Sequential edits to an antibody Fv against a cyanobacterial nuclear transport factor 2 protein

The target is a nuclear transport factor 2 protein from Cyanobacteriota, and the binder is an antibody Fv. The site poses a mixed chemical problem. Acidic target residues (Glu47, Asp48, Glu63) lie close to a greasy surface formed by Phe46, Met67, Val99, Phe104, Val106 and Leu127, and the target backbone from Val102 to Asn105 offers polar groups as well. A binder has to satisfy charge, nonpolar surface and backbone together.

Target sequence: MTAAIDLPASFHREPTIHRYFESFNRQEFTTTASLFAPDGALLAPFEDPVVGYAAILDYLQREAPGMEANPRGLETTADVDAEADDLKGHRQIIVKGSVKAVVFNVNVAWTFQLDADDRIQRVRVKLLASLEDLIQFRPQPVGEKP

Starting antibody, heavy and light chains: VH: QVQLKQSDAELVKPGASVKISCKASGYPSIYFIMHWVKQKPEQGLDWIGYIRIRTGEAKYNEKFKDKVTLTADKSSSTASMHLNSLTSEDSAVYFCKRLSMSGLYWGQGTTLTVSS VL: DILMTQSHKFMSTSVGDRVSITCKASQDDNEIIAWYQQKPGRSPKVLIYSANNRYTGVPDRFTGSGSGTDFTLTISNVQSEDLTDYFCQQEDEYTETFGVGTKLELK

Antibody residues are numbered sequentially along each chain. In the starting model, heavy-chain Arg52 and Arg54 form salt bridges with target Asp48, and heavy-chain Arg98 does so with target Glu47 and Glu63. Heavy-chain Met101 sits against target Pro45, Met67 and Val99, while light-chain Tyr49, Tyr55 and Thr56 cover the stretch from Val102 to Val106. Each trial edits the baseline, the best design so far. All structures and outcomes here are computed predictions; none has been tested by experiment.

Trial 1 combines heavy-chain R98N with light-chain Y49F. Binding-wise, the R98N/Y49F variant is predicted to be impaired, and the baseline stays. Arg98 bridges target Glu47 and Glu63, whereas Asn98 makes no steady contact. Phe49 gives up the side-chain hydrogen bond to the target Asn105 backbone and rests on Phe46, Val106 and Leu127. Losing a positive charge beside two acids is a likely contributor, though the edits are not separated.

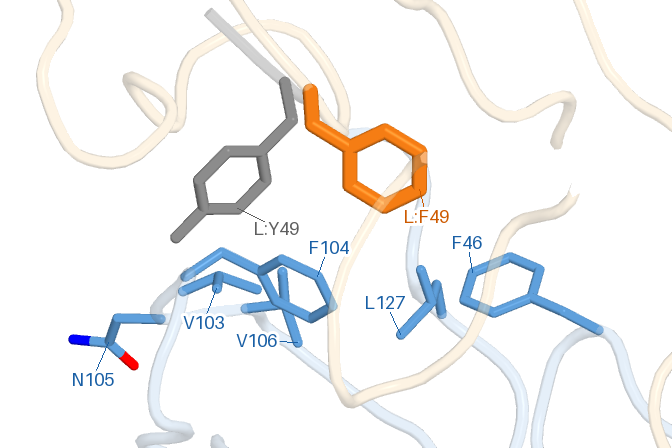
Light-chain Y49F, with the old side chain gray, the new one orange and target residues, including Phe104, Asn105 and Val106, in blue. In every panel, a dashed line is a polar contact in that particular model; only those that persist from model to model count as bonds in the text.

Trial 2 makes one edit, light-chain E91Y. Versus the baseline, the E91Y variant is probably the stronger binder by computation, and it becomes the new baseline. Glu91 only grazes target Phe46; Tyr91 packs against it, while neighboring light-chain Tyr94 lets go of the same residue. An uncharged side chain with nonpolar surface plausibly suits Phe46 better than a carboxylate does.

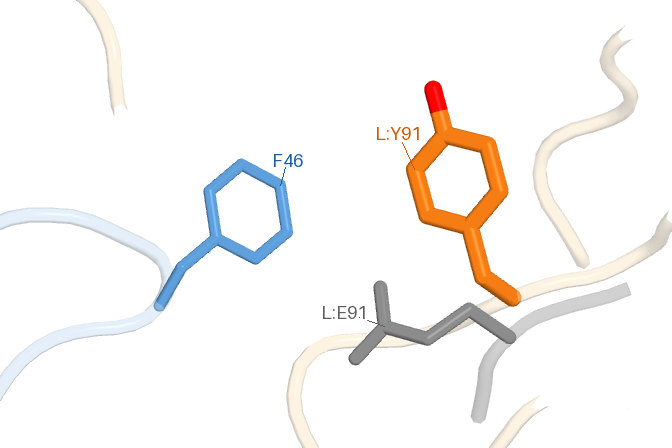
Light-chain E91Y beside target Phe46.

Trial 3 pairs heavy-chain Y31G with light-chain Y91S. It is Y31G/Y91S that is being evaluated, and the resulting binder is predicted to be far looser than the baseline, which is kept. Tyr31 covers target Asp48, Pro49, Val50 and Tyr59; Gly31 keeps only the backbone-to-backbone hydrogen bond with Asp48. Ser91 loses Phe46, and the whole pose shifts. The likely reason is lost side-chain surface at both positions, in shares that cannot be told apart.

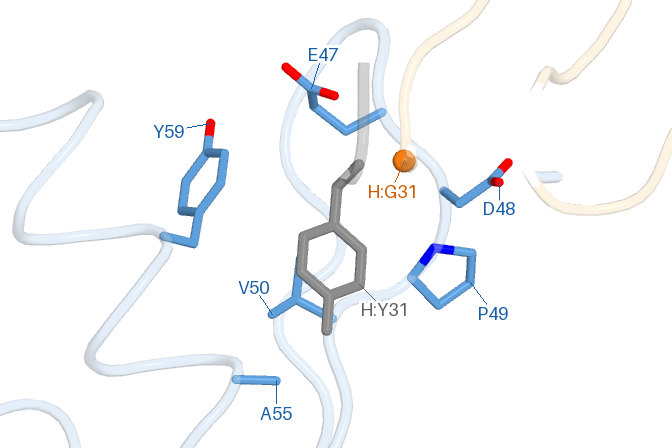
Heavy-chain Y31G, with target residues including Asp48, Pro49, Val50 and Tyr59.

Trial 4 edits two heavy-chain arginines, R52E and R98I. Scored the R52E/R98I variant; the predicted verdict is strongly detrimental, and the baseline stands. In the baseline, Arg52 pairs with target Asp48, and Arg98 with Glu47 and Glu63. The variant cannot be placed with confidence, so its new contacts cannot be read. The inference rests on charge: one edit sets an acid where a base met Asp48, and the other removes a positive charge near two acids.

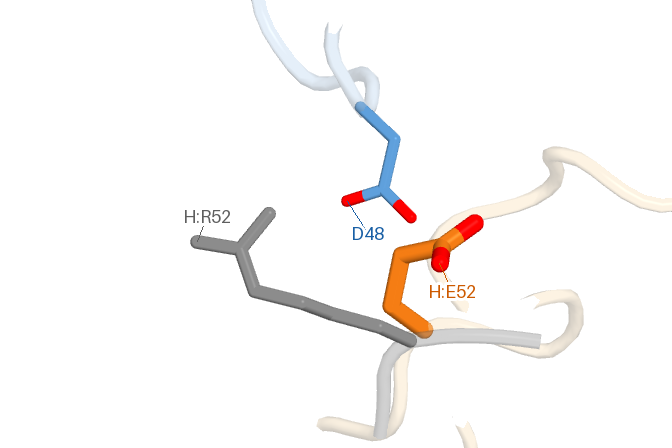
Heavy-chain R52E near target Asp48, with the variant laid onto the earlier design's pose.

Trial 5 places two valines in the light chain, E31V and Y91V. Binding-wise, the E31V/Y91V variant is predicted to be improved, and it is carried forward as the baseline. Val91 still packs on target Phe46, and Val31, like Glu31, only brushes Ala129. Elsewhere, light-chain Asn53 gains a hydrogen bond to the Asn105 backbone and Thr56 gains a backbone pairing with Val103, while heavy-chain Ile33 and Leu99 lose contacts with Glu47 and Phe104. The contacts do not show which edit matters more.

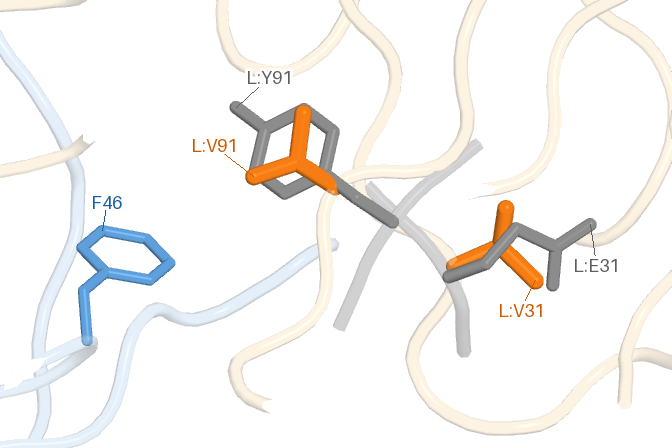
Light-chain Y91V and E31V, with target Phe46.

Trial 6 tests heavy-chain F32L and S102T. Versus the baseline, the F32L/S102T variant is probably an equally good binder in the model, and the baseline is retained. Leu32 grazes target Glu47 just as Phe32 does. Thr102 now packs on Glu63, but heavy-chain Ser29 loses its hydrogen bonds to Glu63 and its contact with Tyr59. These gains and losses may roughly cancel.

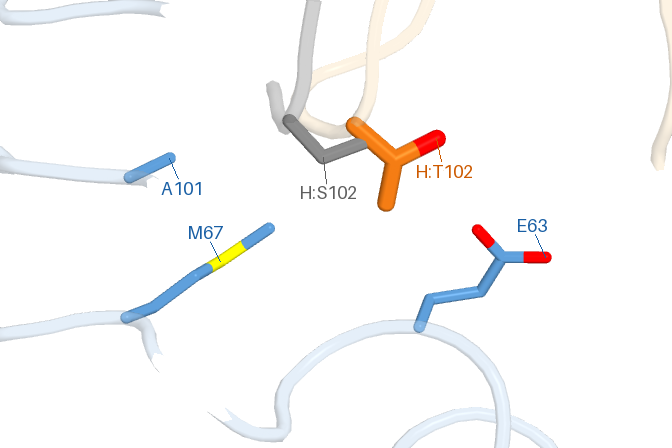
Heavy-chain S102T, with target Glu63, Met67 and Ala101.

Trial 7 changes neighboring heavy-chain residues, M101F and S102D. It is M101F/S102D that is being evaluated, and the resulting binder is predicted to be looser than the baseline, which stays in place. Phe101 remains well buried, keeping target Pro45, Met67 and Val99 and reaching Val106 and Val108. Asp102, however, brings a negative charge close to Glu63, and the salt bridge from heavy-chain Arg98 to Glu63 disappears. Repulsion between like charges is the likelier cause, though the pair is not separated.

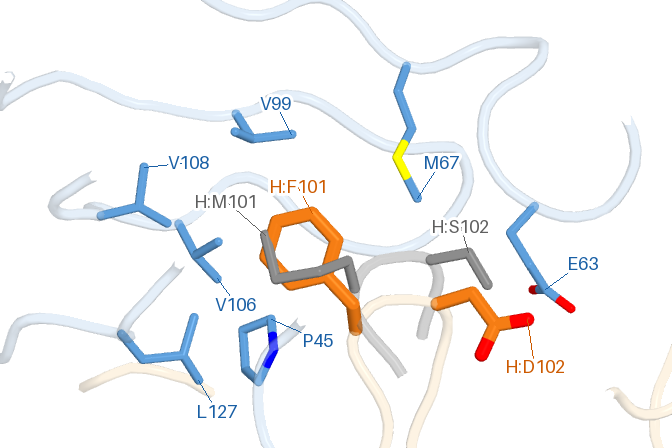
Heavy-chain M101F and S102D, with target residues including Met67, Val99 and Glu63.

Trial 8 is a single edit, heavy-chain P28G. Scored the P28G variant; the predicted verdict is detrimental, and the baseline is unchanged. Pro28 only skims target Arg62 and Glu63, and Gly28 still skims Arg62. Heavy-chain Arg54 loses its packing on Asp48, while Ile33 gains Glu47. Contacts this small do not explain the result; glycine's greater flexibility in the loop is one possibility.

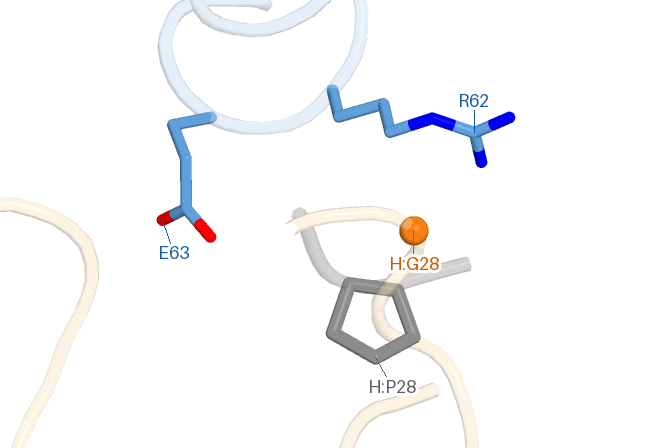
Heavy-chain P28G near target Arg62 and Glu63.

Trial 9 introduces two acids, heavy-chain S100D and light-chain Y55E. Binding-wise, the S100D/Y55E variant is predicted to be badly impaired, and the baseline is kept. Asp100 packs on target Glu47 but lies close to both Glu47 and Glu63, carrying the same charge. Glu55 merely grazes Val103, where Tyr55 packs on Val103 and Phe104. Added negative charge in acidic and nonpolar surroundings is a reasonable explanation, with the two shares unknown.

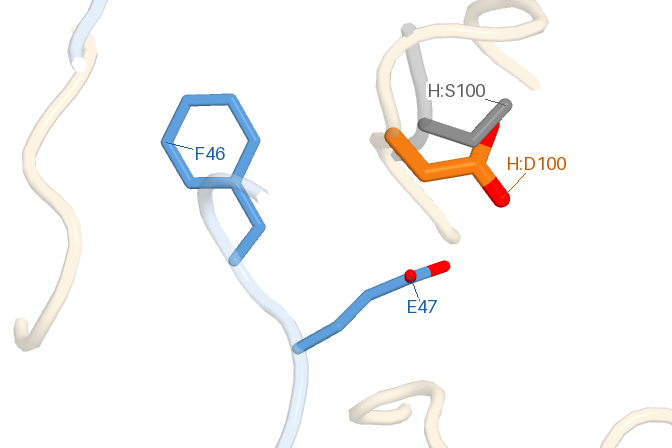
Heavy-chain S100D beside target Phe46 and Glu47.

Trial 10 brings in two larger side chains, heavy-chain G103R and light-chain Y49W. Versus the baseline, the G103R/Y49W variant is probably an equally good binder, as modelled, and is not carried forward. Arg103 packs on target Val103, and Trp49 stays on Phe104 and Val106 but leaves Leu127. Heavy-chain Ser29 loses its contacts with Glu63. Trp49 preserves most of the aromatic contact, which may be why little changes.

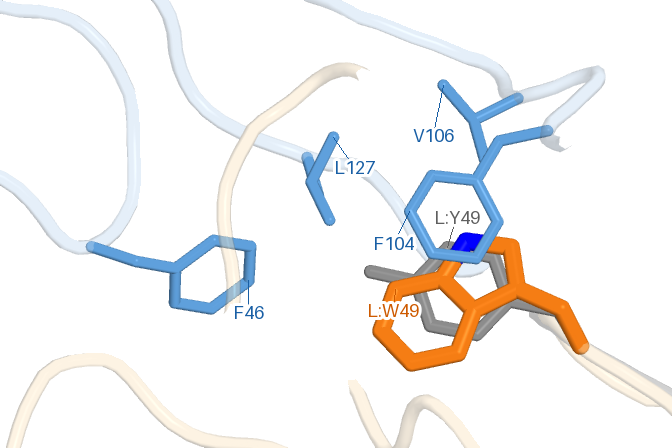
Light-chain Y49W, with target Phe46, Phe104, Val106 and Leu127.

Trial 11 makes one edit, heavy-chain M101L. It is M101L that is being evaluated, and the resulting binder is predicted to be about as tight as the baseline, which remains. Leu101 keeps target Pro45 and Met67 but gives up Val99 and Leu127. Light-chain Asn53 and Thr56 also lose hydrogen bonds to the target backbone, while heavy-chain Ile33 and Leu99 gain contacts. Leucine is still nonpolar, which probably lets it stand in for methionine.

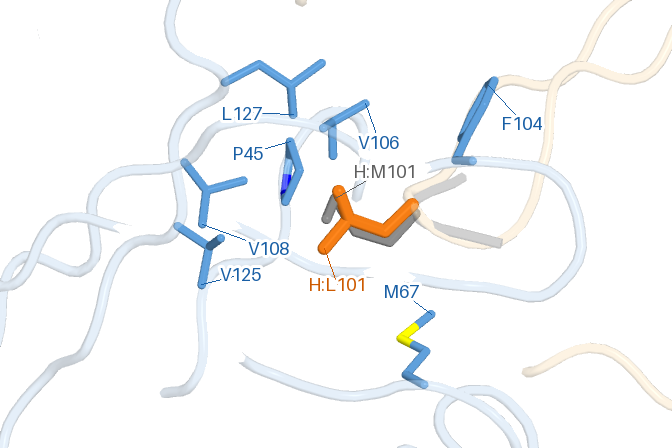
Heavy-chain M101L, with target residues including Pro45, Met67 and Leu127.

Trial 12 joins heavy-chain L104Y to light-chain Y49R. Scored the L104Y/Y49R variant; the predicted verdict is inconsequential, and the baseline stays. Tyr104 grazes target Leu127 where Leu104 grazed Phe104. Arg49 still packs on Phe104 and Val106, perhaps through the nonpolar part of its long side chain, though it loses Leu127.

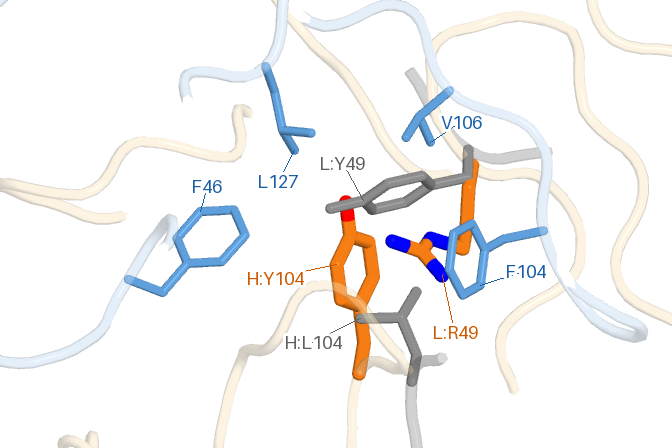
Light-chain Y49R and heavy-chain L104Y, with target residues including Phe104 and Leu127.

Trial 13 pairs heavy-chain Y31M with light-chain T56F. Binding-wise, the Y31M/T56F variant is predicted to be severely impaired, and the baseline holds. Met31 retains the backbone pairing with target Asp48 but loses the packing on Asp48, Pro49, Val50 and Tyr59. Phe56 still packs on Val103, yet the hydrogen bonds that Thr56 makes with Val102 and Val103 are gone. Lost aromatic surface and lost polar contacts could both contribute.

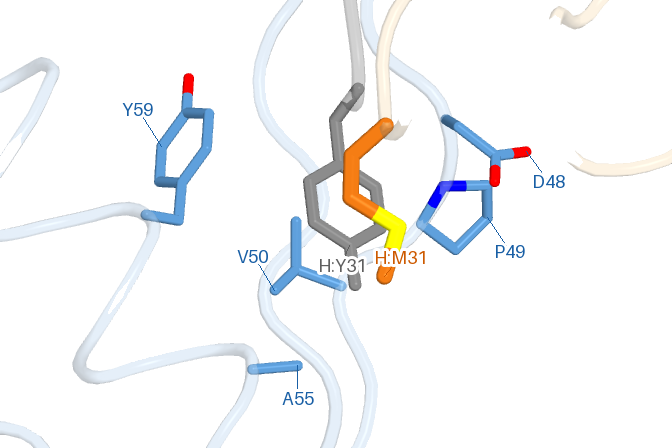
Heavy-chain Y31M, with target residues including Asp48, Pro49 and Tyr59.

Trial 14 is a single edit, heavy-chain G103D. Versus the baseline, the G103D variant is probably an equally good binder by prediction, and the baseline is kept. Asp103 packs on target Val103, but light-chain Thr56 loses its packing and backbone pairing there. No close approach to a target acid appears, which may be why this negative charge is tolerated.

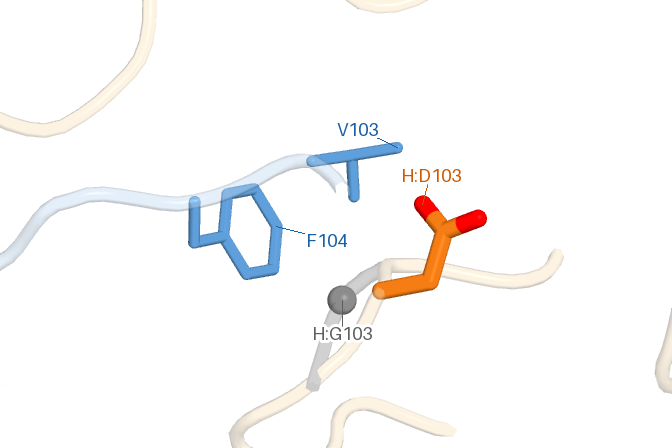
Heavy-chain G103D, with target Val103 and Phe104.

Trial 15 combines heavy-chain I33R and L99N. It is I33R/L99N that is being evaluated, and the resulting binder is predicted to be tighter than the baseline, whose place it takes. Arg33 keeps the packing on target Phe46 that Ile33 had and adds a salt bridge with Asp48. Asn99 also stays packed on Phe46. The new opposite-charge pair is the likelier source of the gain, although L99N is not tested alone.

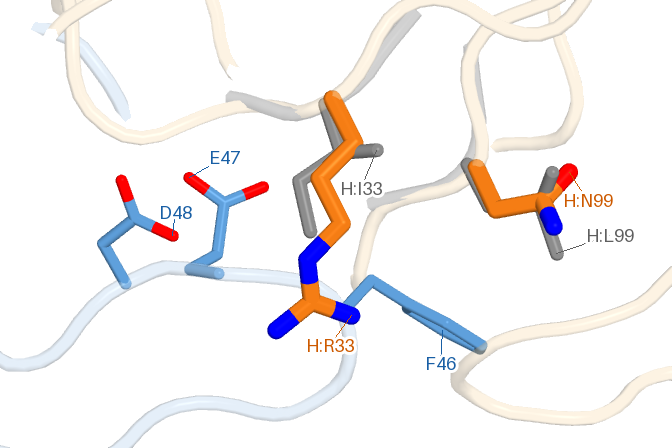
Heavy-chain I33R and L99N, with target Phe46, Glu47 and Asp48.

Trial 16 tests heavy-chain Y31D with light-chain Y49R. Scored the Y31D/Y49R variant; the predicted verdict is detrimental, and the baseline is retained. Asp31 keeps the backbone pairing with target Asp48 and touches Val50, but loses Pro49 and Tyr59. Arg49 holds Phe104 and drops Val106. An acid in place of an aromatic ring near Asp48 is a plausible cause, but the edits are not separated.

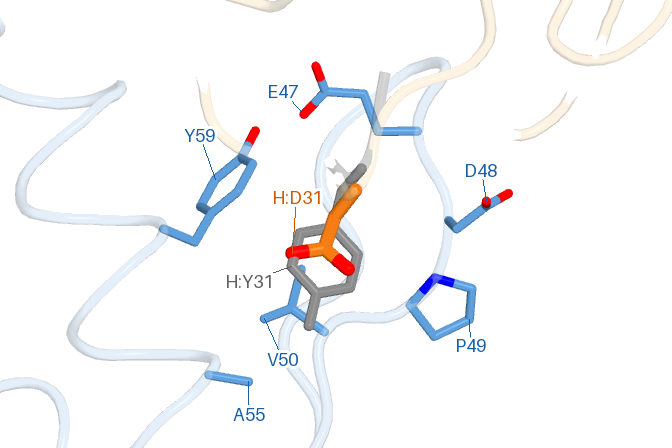
Heavy-chain Y31D, with target residues including Asp48, Val50 and Tyr59.

The best design overall is therefore the one from trial 15, predicted to be far better than the start. It carries light-chain E31V and E91V and heavy-chain I33R and L99N.

Final antibody, heavy and light chains: VH: QVQLKQSDAELVKPGASVKISCKASGYPSIYFRMHWVKQKPEQGLDWIGYIRIRTGEAKYNEKFKDKVTLTADKSSSTASMHLNSLTSEDSAVYFCKRNSMSGLYWGQGTTLTVSS VL: DILMTQSHKFMSTSVGDRVSITCKASQDDNVIIAWYQQKPGRSPKVLIYSANNRYTGVPDRFTGSGSGTDFTLTISNVQSEDLTDYFCQQVDEYTETFGVGTKLELK

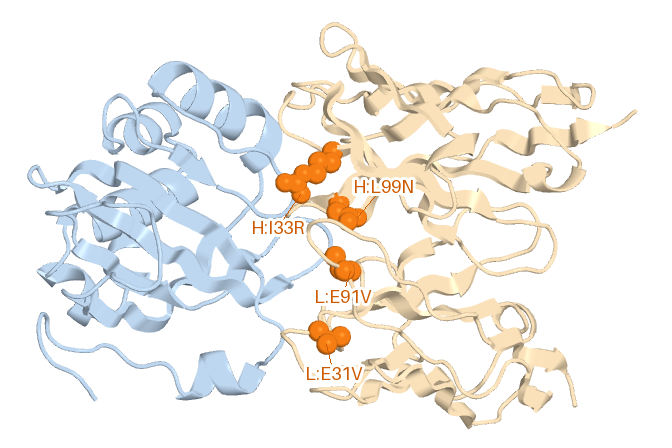
The whole final complex, with the target pale blue, the binder pale orange and the side chains that differ from the start shown as orange spheres.

For this target, the predictions favor positive charge facing the acidic patch: heavy-chain Arg33, Arg52 and Arg54 against Asp48, and Arg98 against Glu47 and Glu63. Replacing Arg52 or Arg98 appears only in losing pairs, so their separate worth is unmeasured. Heavy-chain position 31 favors tyrosine, since glycine, methionine and aspartate all lose its broad packing, again always alongside a second edit.

Against the greasy surface, heavy-chain position 101 wants a nonpolar side chain, with leucine about as good as methionine. Light-chain position 91 wants an uncharged side chain that packs on Phe46: tyrosine alone improves on glutamate, and valine does better still when paired with E31V. Light-chain position 49 is more forgiving, as tryptophan and arginine each appear in a neutral pair. Light-chain Tyr55 and Thr56 look worth keeping for their contacts at Val102 to Phe104, though neither is tested alone.

The clearest thing to avoid is new negative charge near Glu47, Asp48 or Glu63, as at heavy-chain positions 31, 52, 100 and 102, all seen in losing pairs. Position 103, farther from those acids, tolerates aspartate. Heavy-chain Pro28 is also best left alone, even though its contacts do not say why.